# Designing an antibody Fv against HypA

The target is the bacterial hydrogenase maturation factor HypA.

Target sequence: MHEYAVTKGLIAIAVEEARKAGASKITLIRLVIGDLSTVIDESVQMYFDMLSEGTVAHGSKLEFRRVSARFHCKDCGIEFEKPKIGFDCPKCGKMGMLTDSGKEFYIESMEIE

Starting Fv, numbered sequentially along each chain: VH: QVQLVQSGAEVKKPGSSVKVSCKASGGTFSNFTISWVRQAPGQGLEWMGWILPYGGPTNYAQKFQGRVIITADESSNTAYMELNSLKSEDTAVYYCAKRDYYRIPGTSRWQGSDNIIWGQGTMVTVSS VL: DIVLTQTPLSLPVSLGDQASISCRSSQSLLQSYRLSLVHWYLQKPGQSPKLLIYKNSNRESGVPDRFSGSGSGTDFTLKISRVEAEDLGVYFCSQLSSDGVVTFGAGTKLELK

Co-folded model of the target and the binder:
């Protein structure tokens, strides 16, 4: 369900951008997906192949770039990737704060003909 | 070898509801769409909506929005179409139609079948 | 959204005649990639529709070669080179639009004079 809605929106954006550019075909869509987005690449690919049929986006290659969740240590000032367990700063041991990194879902770029 | 078998004909009173079932037999498919299409006597085909597989969304034709509910039961390979607040103009043969999607071997891509498999149809008659 | 207009609505023939059935889209399919998603079905009395031609010109398995499909853009045609008794019935064109909506033409009844 979640992947259906985001993929439907993705196709609408891609098709409109292709229309604005006068393109007859979209060949590649580069996606940025944060690790905290709960979006699964395989589900996006499946819904894309189903829902893009009949549009200029159909048959496009999807490239998925994952962005790690990152935390900020207020005491040390460092950023670190989410540890396996917890949120503790690897340098000082105090609890880190979630940054905005890791929740992304957007089109980074497209290639068109 | 996949067949769609629909539930039997029904006679209903205006204002009631009908729930038509559509069971896939002859195979196991992981992904498919089920569309519901009706045909009033002497009339053309009218698309009502579809469901994407296994917890997937539904999409309804505007004229049926709010009256139709399409569901699927993964454990029994059965789809259902429920039409509420029946009127005499809802008298029709109701068809389910299945389009399979399958993973292209050696890739992460999906391909829809070029063929659509139709059920045998279910006559629903709405009369006082 | 897209309306498919079939002509004629009734086509009386003699056995052995050529028959031609037209399907026109209300919009150019240039807004959609791969403008060959028009399908043709035959429905005989008391039966469900059966696929004849998919993606404009491809015959389904078991369909005689006297059936052919052609067209592009907004105009699509189904032809029967020599009508046989088994060809009588109602022919429908269909297409899948963006968002997965399926539309049908109103049908063309092929019947004996």
């Amino acid at each position: 369900m979640h992947e259906y809605a985001v993929t439907k929106g993705l196709i609408a954006i891609a098709v409109e951008e292709a229309r604005k550019a006068g393109a007859s075909k979209i060949t590649l869509i580069r996606l940025v997906i944060g690790d905290l987005s709960t979006v699964i690449d395989e589900s996006v690919q499946m819904y894309f192949d189903m829902l893009s049929e009949g549009t200029v986006a159909h048959g496009s290659k999807l490239e998925f770039r994952r962005v790690s969740a990152r935390f900020h240590c207020k005491d040390c000032g460092i950023e670190f990737e989410k540890p396996k367990i917890g949120f503790d700063c690897p340098k000082c041991g105090k609890m880190g704060m979630l940054t905005d990194s890791g929740k992304e879902f957007y089109i980074e770029s497209m290639e068109i003909e | 070898q996949v067949q769609l078998v629909q539930s039997g004909a029904e006679v209903k009173k205006p204002g009631s509801s009908v729930k038509v079932s559509c069971k896939a037999s002859g195979g196991t498919f992981s992904n498919f769409t089920i569309s519901w299409v009706r045909q009033a006597p002497g009339q053309g085909l009218e698309w009502m909506g579809w469901i994407l597989p296994y917890g997937g969304p539904t999409n309804y034709a505007q004229k049926f929005q709010g009256r139709v509910i399409i569901t699927a039961d993964e454990s029994s390979n059965t789809a259902y179409m429920e039409l509420n607040s029946l009127k005499s103009e809802d008298t029709a043969v109701y068809y389910c139609a299945k389009r399979d999607y399958y993973r292209i071997p050696g890739t992460s891509r999906w391909q829809g079948s070029d063929n659509i498999i139709w059920g045998q149809g279910t006559m629903v008659t709405v009369s006082s | 959204d897209i309306v498919l207009t079939q002509t004629p609505l009734s086509l009386p023939v003699s056995l052995g005649d050529q028959a031609s059935i037209s399907c026109r889209s209300s919009q150019s399919l240039l807004q959609s990639y791969r403008l060959s998603l028009v399908h043709w079905y035959l429905q005989k009395p008391g039966q469900s529709p059966k696929l004849l031609i998919y993606k404009n010109s491809n015959r389904e398995s078991g369909v005689p070669d006297r059936f052919s499909g052609s067209g592009s853009g907004t105009d699509f045609t189904l032809k029967i080179s020599r009508v046989e008794a088994e060809d009588l019935g109602v022919y429908f064109c269909s297409q899948l639009s963006s968002d997965g909506v399926v539309t049908f033409g109103a049908g063309t009844k092929l019947e004996l004079k």

All structures and binding effects described here are computed, not measured.

## CDR-H3 and the light-chain loops

Problem 1. Is the combination of VH N31W, VH W110H and VL Y33N a gain-of-affinity change?

Solution. No, it reduces predicted affinity, and the starting Fv remains the parent sequence. In the parent, VH Trp110 lies against HypA Met46 and Asp49 and makes a backbone hydrogen bond to Asp49. VL Tyr33 rests on HypA Val56, and VH Asn31 grazes HypA Met46. The edited Fv cannot be placed reliably on the target. Shrinking two aromatic side chains may cost packing, but the three edits cannot be judged separately.

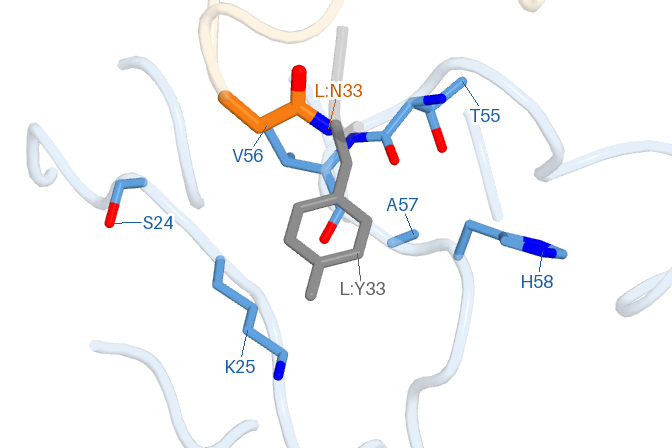
VL Y33N, overlaid on the parent pose near HypA Thr55, Val56 and His58, with the old side chain gray, the new one orange and target residues blue. In every panel, a dashed line is a polar contact in that particular model; the text goes by what most predictions agree on, which may be fewer bonds.

Problem 2. Is binding better after VL S98A, or not?

Solution. Better, yes, by prediction, and the edit is carried forward. VL Ser98 brushes HypA Thr55, whereas alanine has no lasting contact. Next door, VL Asp99 now packs against HypA Lys8, so removing the hydroxyl may help by letting the loop settle differently.

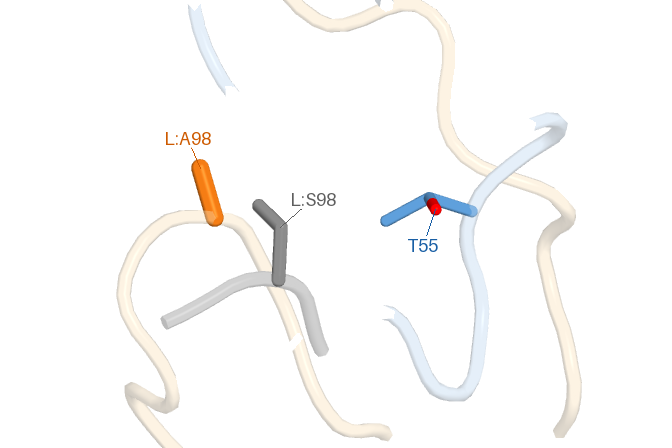
VL S98A beside HypA Thr55.

Problem 3. Does VL S97G improve binding to the target?

Solution. Yes, computed binding improves, and the edit joins the parent sequence. VL Ser97 has no stable contact, and glycine only just reaches HypA Glu53. So faint a contact explains little, though glycine's backbone freedom may help CDR-L3 fit.

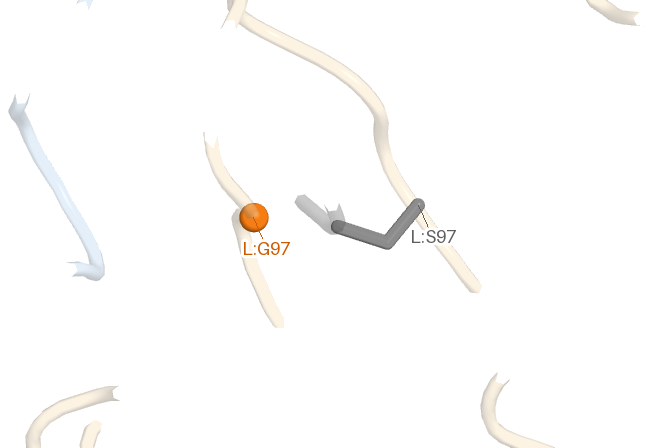
VL S97G, with no target residue near enough to draw.

Problem 4. Following VH T58M, VH R109D and VL Y33D, how does the binder compare with the parent sequence?

Solution. It is predicted to bind far worse, and the edits are dropped. In the parent, VH Arg109 forms a salt bridge with HypA Asp49 and hydrogen bonds to the backbone of Gly59 and Ser60. VL Tyr33 covers a target patch including Val15, Arg19 and Val56, while VH Thr58 skims HypA Tyr4. The variant has no dependable pose. An aspartate facing HypA Asp49 would plausibly be repelled, although the other edits may share the blame.

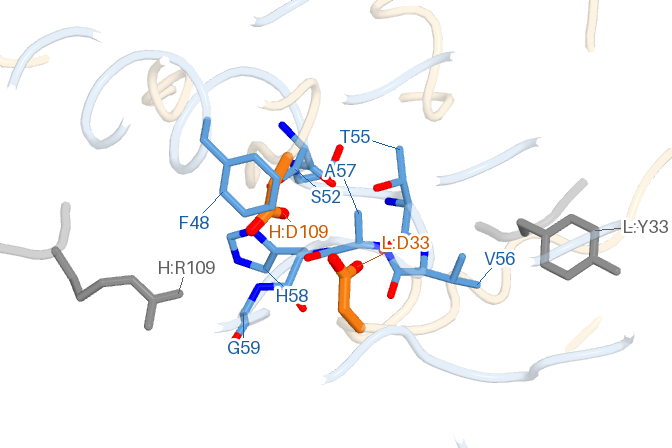
VL Y33D and VH R109D on the parent pose, with target residues including Phe48, Glu53, Val56 and Gly59.

Problem 5. If VL L37Y went into the binder, would the complex be more or less stable?

Solution. Much less stable, as modelled, so the parent sequence stands. VL Leu37 has no persistent contact with HypA, and the tyrosine variant yields no trustworthy complex. Contacts do not explain the loss; the larger ring may disturb the loops of this particular parent.

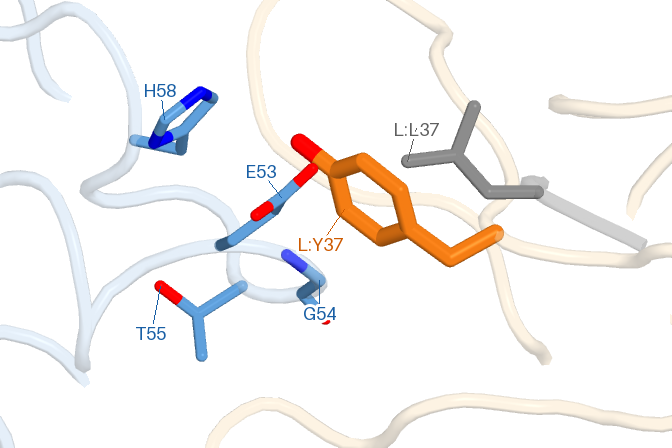
VL L37Y on the parent pose, with HypA Glu53, Gly54, Thr55 and His58.

Problem 6. Is VL G100A a gain-of-affinity substitution?

Solution. Yes, predicted affinity improves, and the edit is kept. VL Gly100 makes no lasting contact, but alanine lightly touches HypA Met50 and Leu51. A methyl group suits these nonpolar neighbours and may also steady the loop.

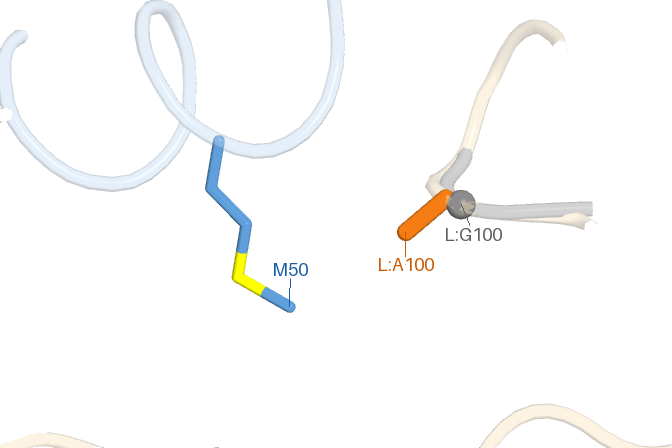
VL G100A beside HypA Met50.

Problem 7. Is binding better after VH R109G, or not?

Solution. It is not. Predicted binding is far worse, and the arginine stays. In this parent, VH Arg109 hydrogen bonds to the backbone of HypA Gly59 and Ser60, while glycine merely grazes Gln45 and Asp49. VH Trp110 gains packing with HypA Gln45, and VL Asp99 a salt bridge with HypA Lys8, but these apparently cannot replace arginine's long polar reach.

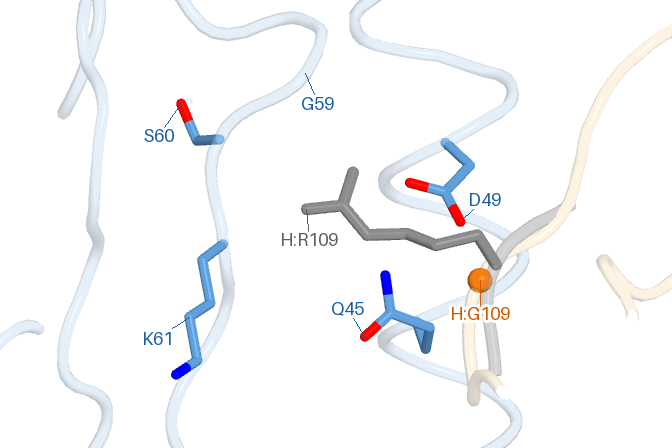
VH R109G with HypA Gln45, Asp49, Gly59 and Ser60.

## CDR-H2 and the CDR3 loops against the target helices

Problem 8. Do VH G56L, VH N59T and VL A100I together improve binding to the target?

Solution. No, they make computed binding far worse and are discarded. Each position goes from little or no contact to a firmer one: VH Leu56 meets HypA Tyr47, VH Thr59 hydrogen bonds to HypA Tyr4, and VL Ile100 presses on HypA Leu51. However, VH Trp50, VH Pro57 and VL Asp99 lose their packing with HypA Tyr4, Tyr47 and Lys8, respectively. The new contacts seem to displace more valuable ones, though no single edit can be blamed.

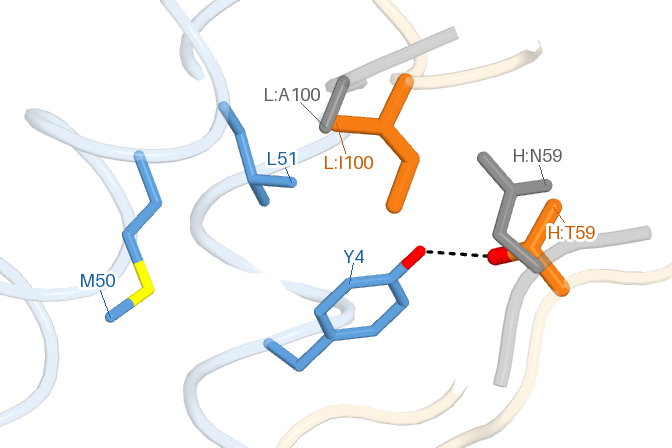
VL A100I and VH N59T with HypA Tyr4, Met50 and Leu51.

Problem 9. Following VH I116V, VL L37Y and VL D99L, how does the binder compare with the parent sequence?

Solution. It is predicted to bind better, and all three edits are carried forward. VL Leu99 retains aspartate's packing against HypA Lys8 and its backbone hydrogen bond with Leu51, and adds nonpolar packing on Leu51. VL Gln31 gains packing and a hydrogen bond at HypA Gly54. Positions VH 116 and VL 37 have no steady contact before or after.

The new leucine is a plausible contributor, but it is not tested alone. VL L37Y, very harmful by itself in design 5, is tolerated here, which suggests that its effect depends on the surrounding sequence.

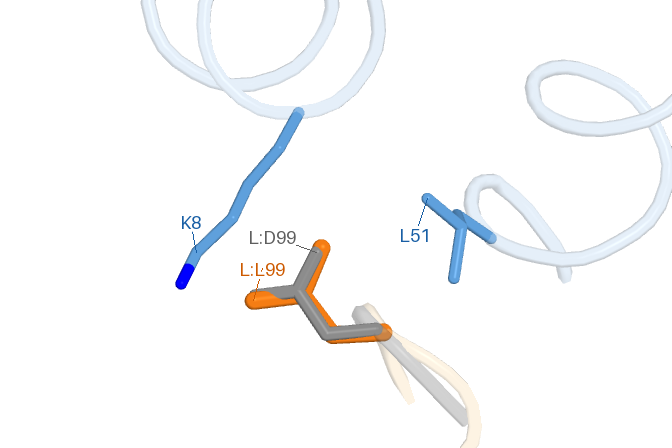
VL D99L with HypA Lys8 and Leu51.

Problem 10. If VH G55Y, VH G56I and VL A100E went into the binder, would the complex be more or less stable?

Solution. Far less stable, by prediction, so none is kept. Both VH glycines lightly touch HypA Met1, and VL Ala100 brushes HypA Met50 and Leu51. No reliable pose emerges for the variant. Bulky residues could strain the glycine turn, and glutamate would bring a charge to a nonpolar patch; either or both may matter.

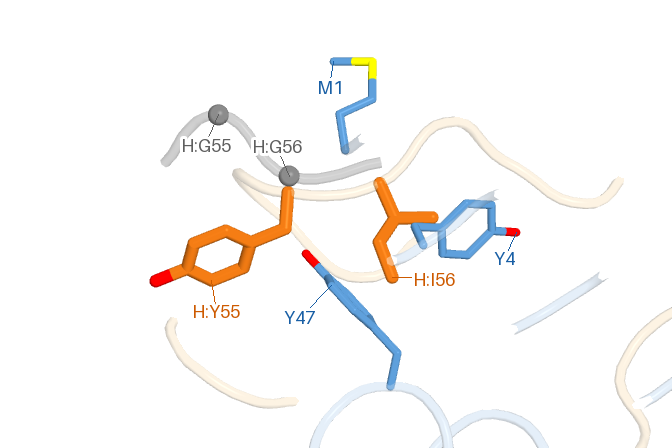
VH G55Y and VH G56I with HypA Met1, Tyr4 and Tyr47.

Problem 11. Is VH Y101R a gain-of-affinity substitution?

Solution. No, it sharply reduces predicted affinity, and the tyrosine stays. VH Tyr101 lies against HypA Met50, while the arginine variant cannot be positioned with confidence. Aromatic rings pair well with methionine, and a flexible, charged side chain is probably a poor substitute.

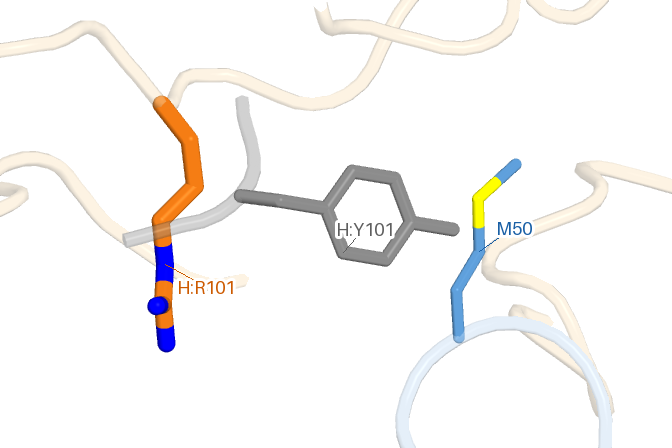
VH Y101R on the parent pose, beside HypA Met50.

Problem 12. Is binding better after VH P57G, VH N59L and VL L96M, or not?

Solution. It is not. Modelled binding is far worse, so the parent sequence is retained. VH Pro57 nestles against HypA Met1, Tyr4 and Tyr47, whereas glycine only skims Tyr4. VH position 59 touches the target lightly with either residue, and VL Met96 preserves leucine's packing on HypA Glu53.

Elsewhere, VH Leu52 gains contact with HypA Met50 as VH Trp50 loses it, the VH Thr58 backbone bonds to HypA Tyr4, and VL Gln31 lets go of HypA Gly54. Losing proline's packing and rigidity is a likely cause, though this design does not isolate it.

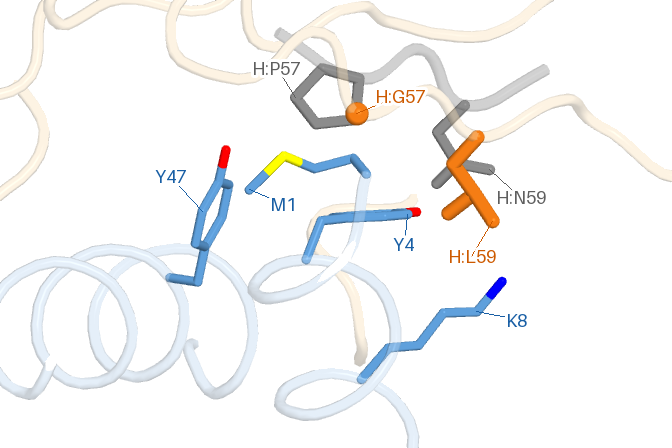
VH P57G and VH N59L with HypA Met1, Tyr4, Lys8 and Tyr47.

Problem 13. Does VH G55M improve binding to the target?

Solution. No, it is predicted to be roughly neutral and is not adopted. VH Gly55 grazes HypA Met1, while methionine packs against Met46 and Tyr47, and VH Leu52 picks up HypA Met50. The cost of ordering a flexible side chain may offset the extra nonpolar contact.

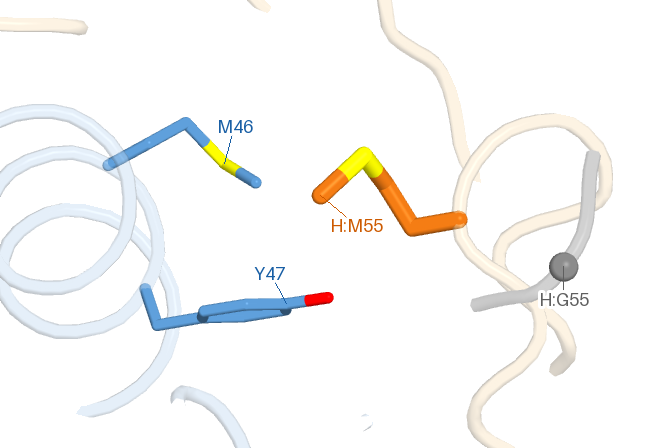
VH G55M with HypA Met46 and Tyr47, the parent overlaid on the new pose.

## CDR-L1 and the CDR3 loops

Problem 14. Following VL L29F, how does the binder compare with the parent sequence?

Solution. It is expected to bind comparably, and the parent is unchanged. VL Leu29 only brushes HypA Val15 and Arg19, and phenylalanine holds no contact. VH Pro57 also slips off HypA Met1. These contacts appear to contribute little.

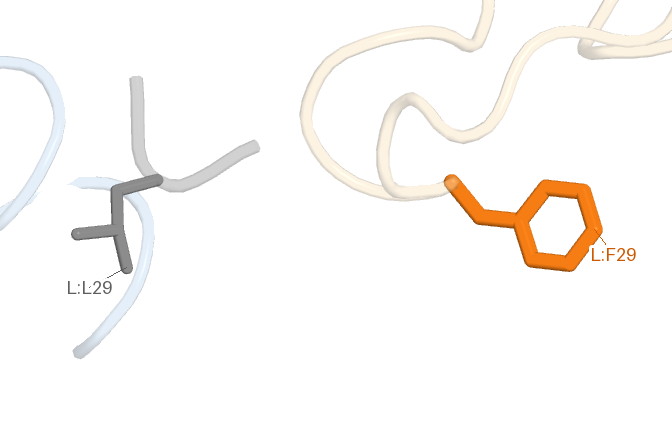
VL L29F, the parent overlaid on the new pose, with no target residue near enough to draw.

Problem 15. If VL L30M went into the binder, would the complex be more or less stable?

Solution. About equally stable, as computed, and the leucine stays. VL Leu30 rests on HypA Val15, a contact that methionine gives up, and VL Gln31 loses its hydrogen bond to HypA Gly54. The contacts alone would suggest a loss, so this part of the interface seems forgiving.

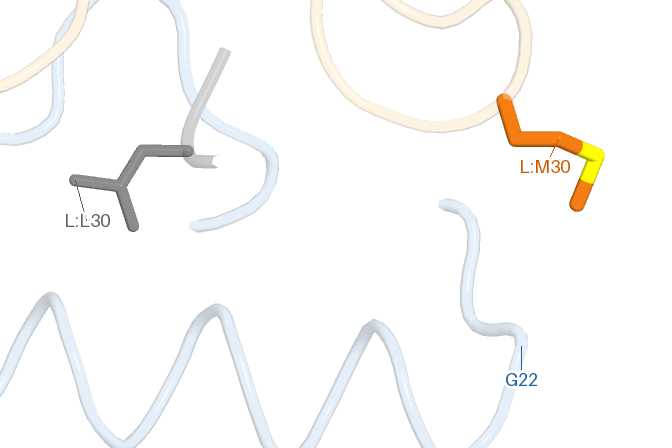
VL L30M near HypA Gly22, the parent overlaid on the new pose.

Problem 16. Is the combination of VL Y37L, VL L99D and VL A100G a gain-of-affinity change?

Solution. No, it reduces predicted affinity, and these reversions are rejected. VL Asp99 keeps the backbone hydrogen bond with HypA Leu51 but lacks leucine's packing there. VL Gly100 no longer reaches HypA Met50, and VL position 37 remains without steady contact.

VH Trp50 also loses HypA Met50, and VL Gln31 loses HypA Gly54, while VL Tyr33 and Arg34 gain target packing. The result agrees with designs 6 and 9, suggesting that nonpolar side chains in CDR-L3 suit this patch.

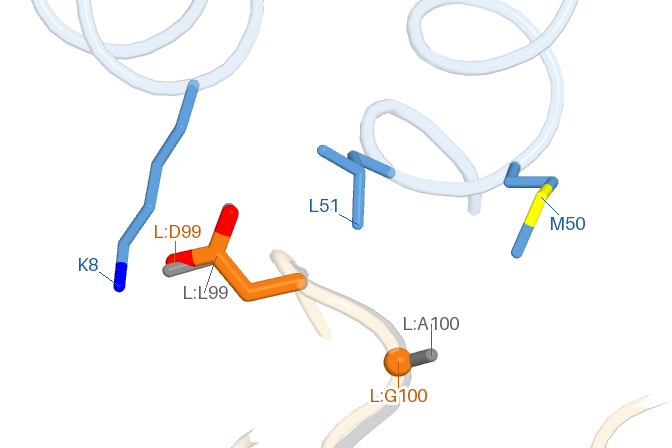
VL L99D and VL A100G with HypA Lys8, Met50 and Leu51.

Problem 17. In the current parent sequence, is binding better after VH R109G, or not?

Solution. It is not. Predicted binding is again far worse, and the edit is dropped. Here VH Arg109 forms a salt bridge with HypA Asp49, lies against Gly59 and hydrogen bonds to the Ser60 backbone. Glycine has no side chain to do this work, and the variant finds no convincing pose. The same result in two parents points to the arginine itself.

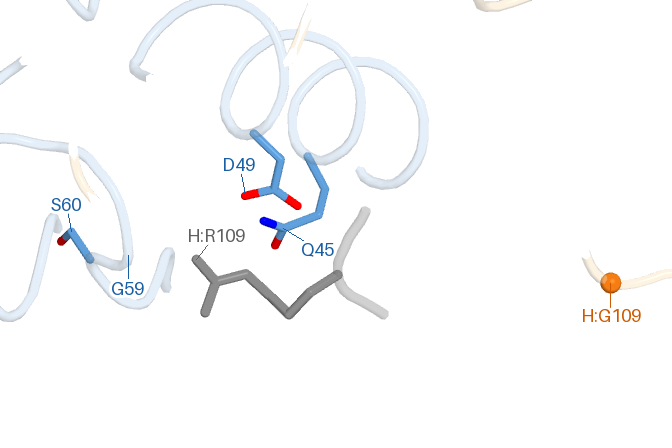
VH R109G on the parent pose, with HypA Gln45, Asp49, Gly59 and Ser60.

## The whole interface

The best design overall is design 9, which carries VH I116V and VL L37Y, S97G, S98A, D99L and G100A. It is predicted to bind far better than the starting Fv, with moderate confidence in the modelled interface.

Final sequence: VH: QVQLVQSGAEVKKPGSSVKVSCKASGGTFSNFTISWVRQAPGQGLEWMGWILPYGGPTNYAQKFQGRVIITADESSNTAYMELNSLKSEDTAVYYCAKRDYYRIPGTSRWQGSDNVIWGQGTMVTVSS VL: DIVLTQTPLSLPVSLGDQASISCRSSQSLLQSYRLSYVHWYLQKPGQSPKLLIYKNSNRESGVPDRFSGSGSGTDFTLKISRVEAEDLGVYFCSQLGALAVVTFGAGTKLELK

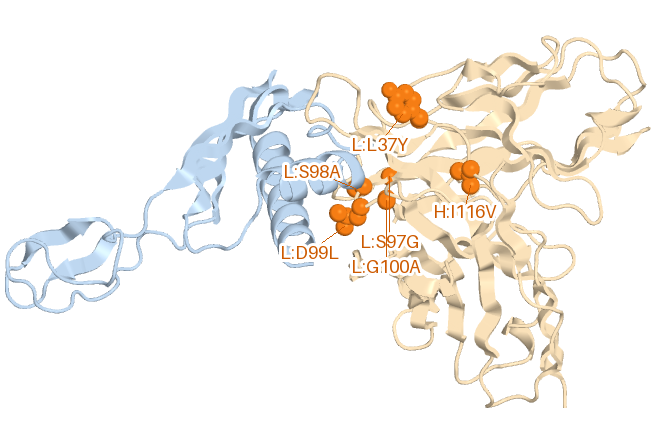
The final complex, with HypA pale blue, the Fv pale orange and side chains that differ from the start as orange spheres.

The predictions favor a binder that covers HypA Tyr4, Met46, Tyr47, Met50 and Leu51 with aromatic and nonpolar side chains. VH Trp50, Leu52, Pro57, Tyr101 and Trp110 provide this cover, and a single edit supports the importance of Tyr101. Beside this patch, VH Arg109 reaches HypA Asp49 and the nearby loop backbone. VH Arg99 pairs with HypA Glu53, although no edit tests it.

In CDR-L3, the predictions favor small residues at VL 97, 98 and 100 (glycine, alanine and alanine), and probably leucine at VL 99 against HypA Leu51. VH 55, VL 29 and VL 30 accept the nonpolar replacements tried singly, without predicted gain.

The predictions argue against removing VH Arg109 or putting arginine at VH 101. Less certainly, because the edits come in groups, they disfavor shrinking VH Pro57 or Trp110, adding bulk at VH 56, and placing a large or charged residue at VL 100.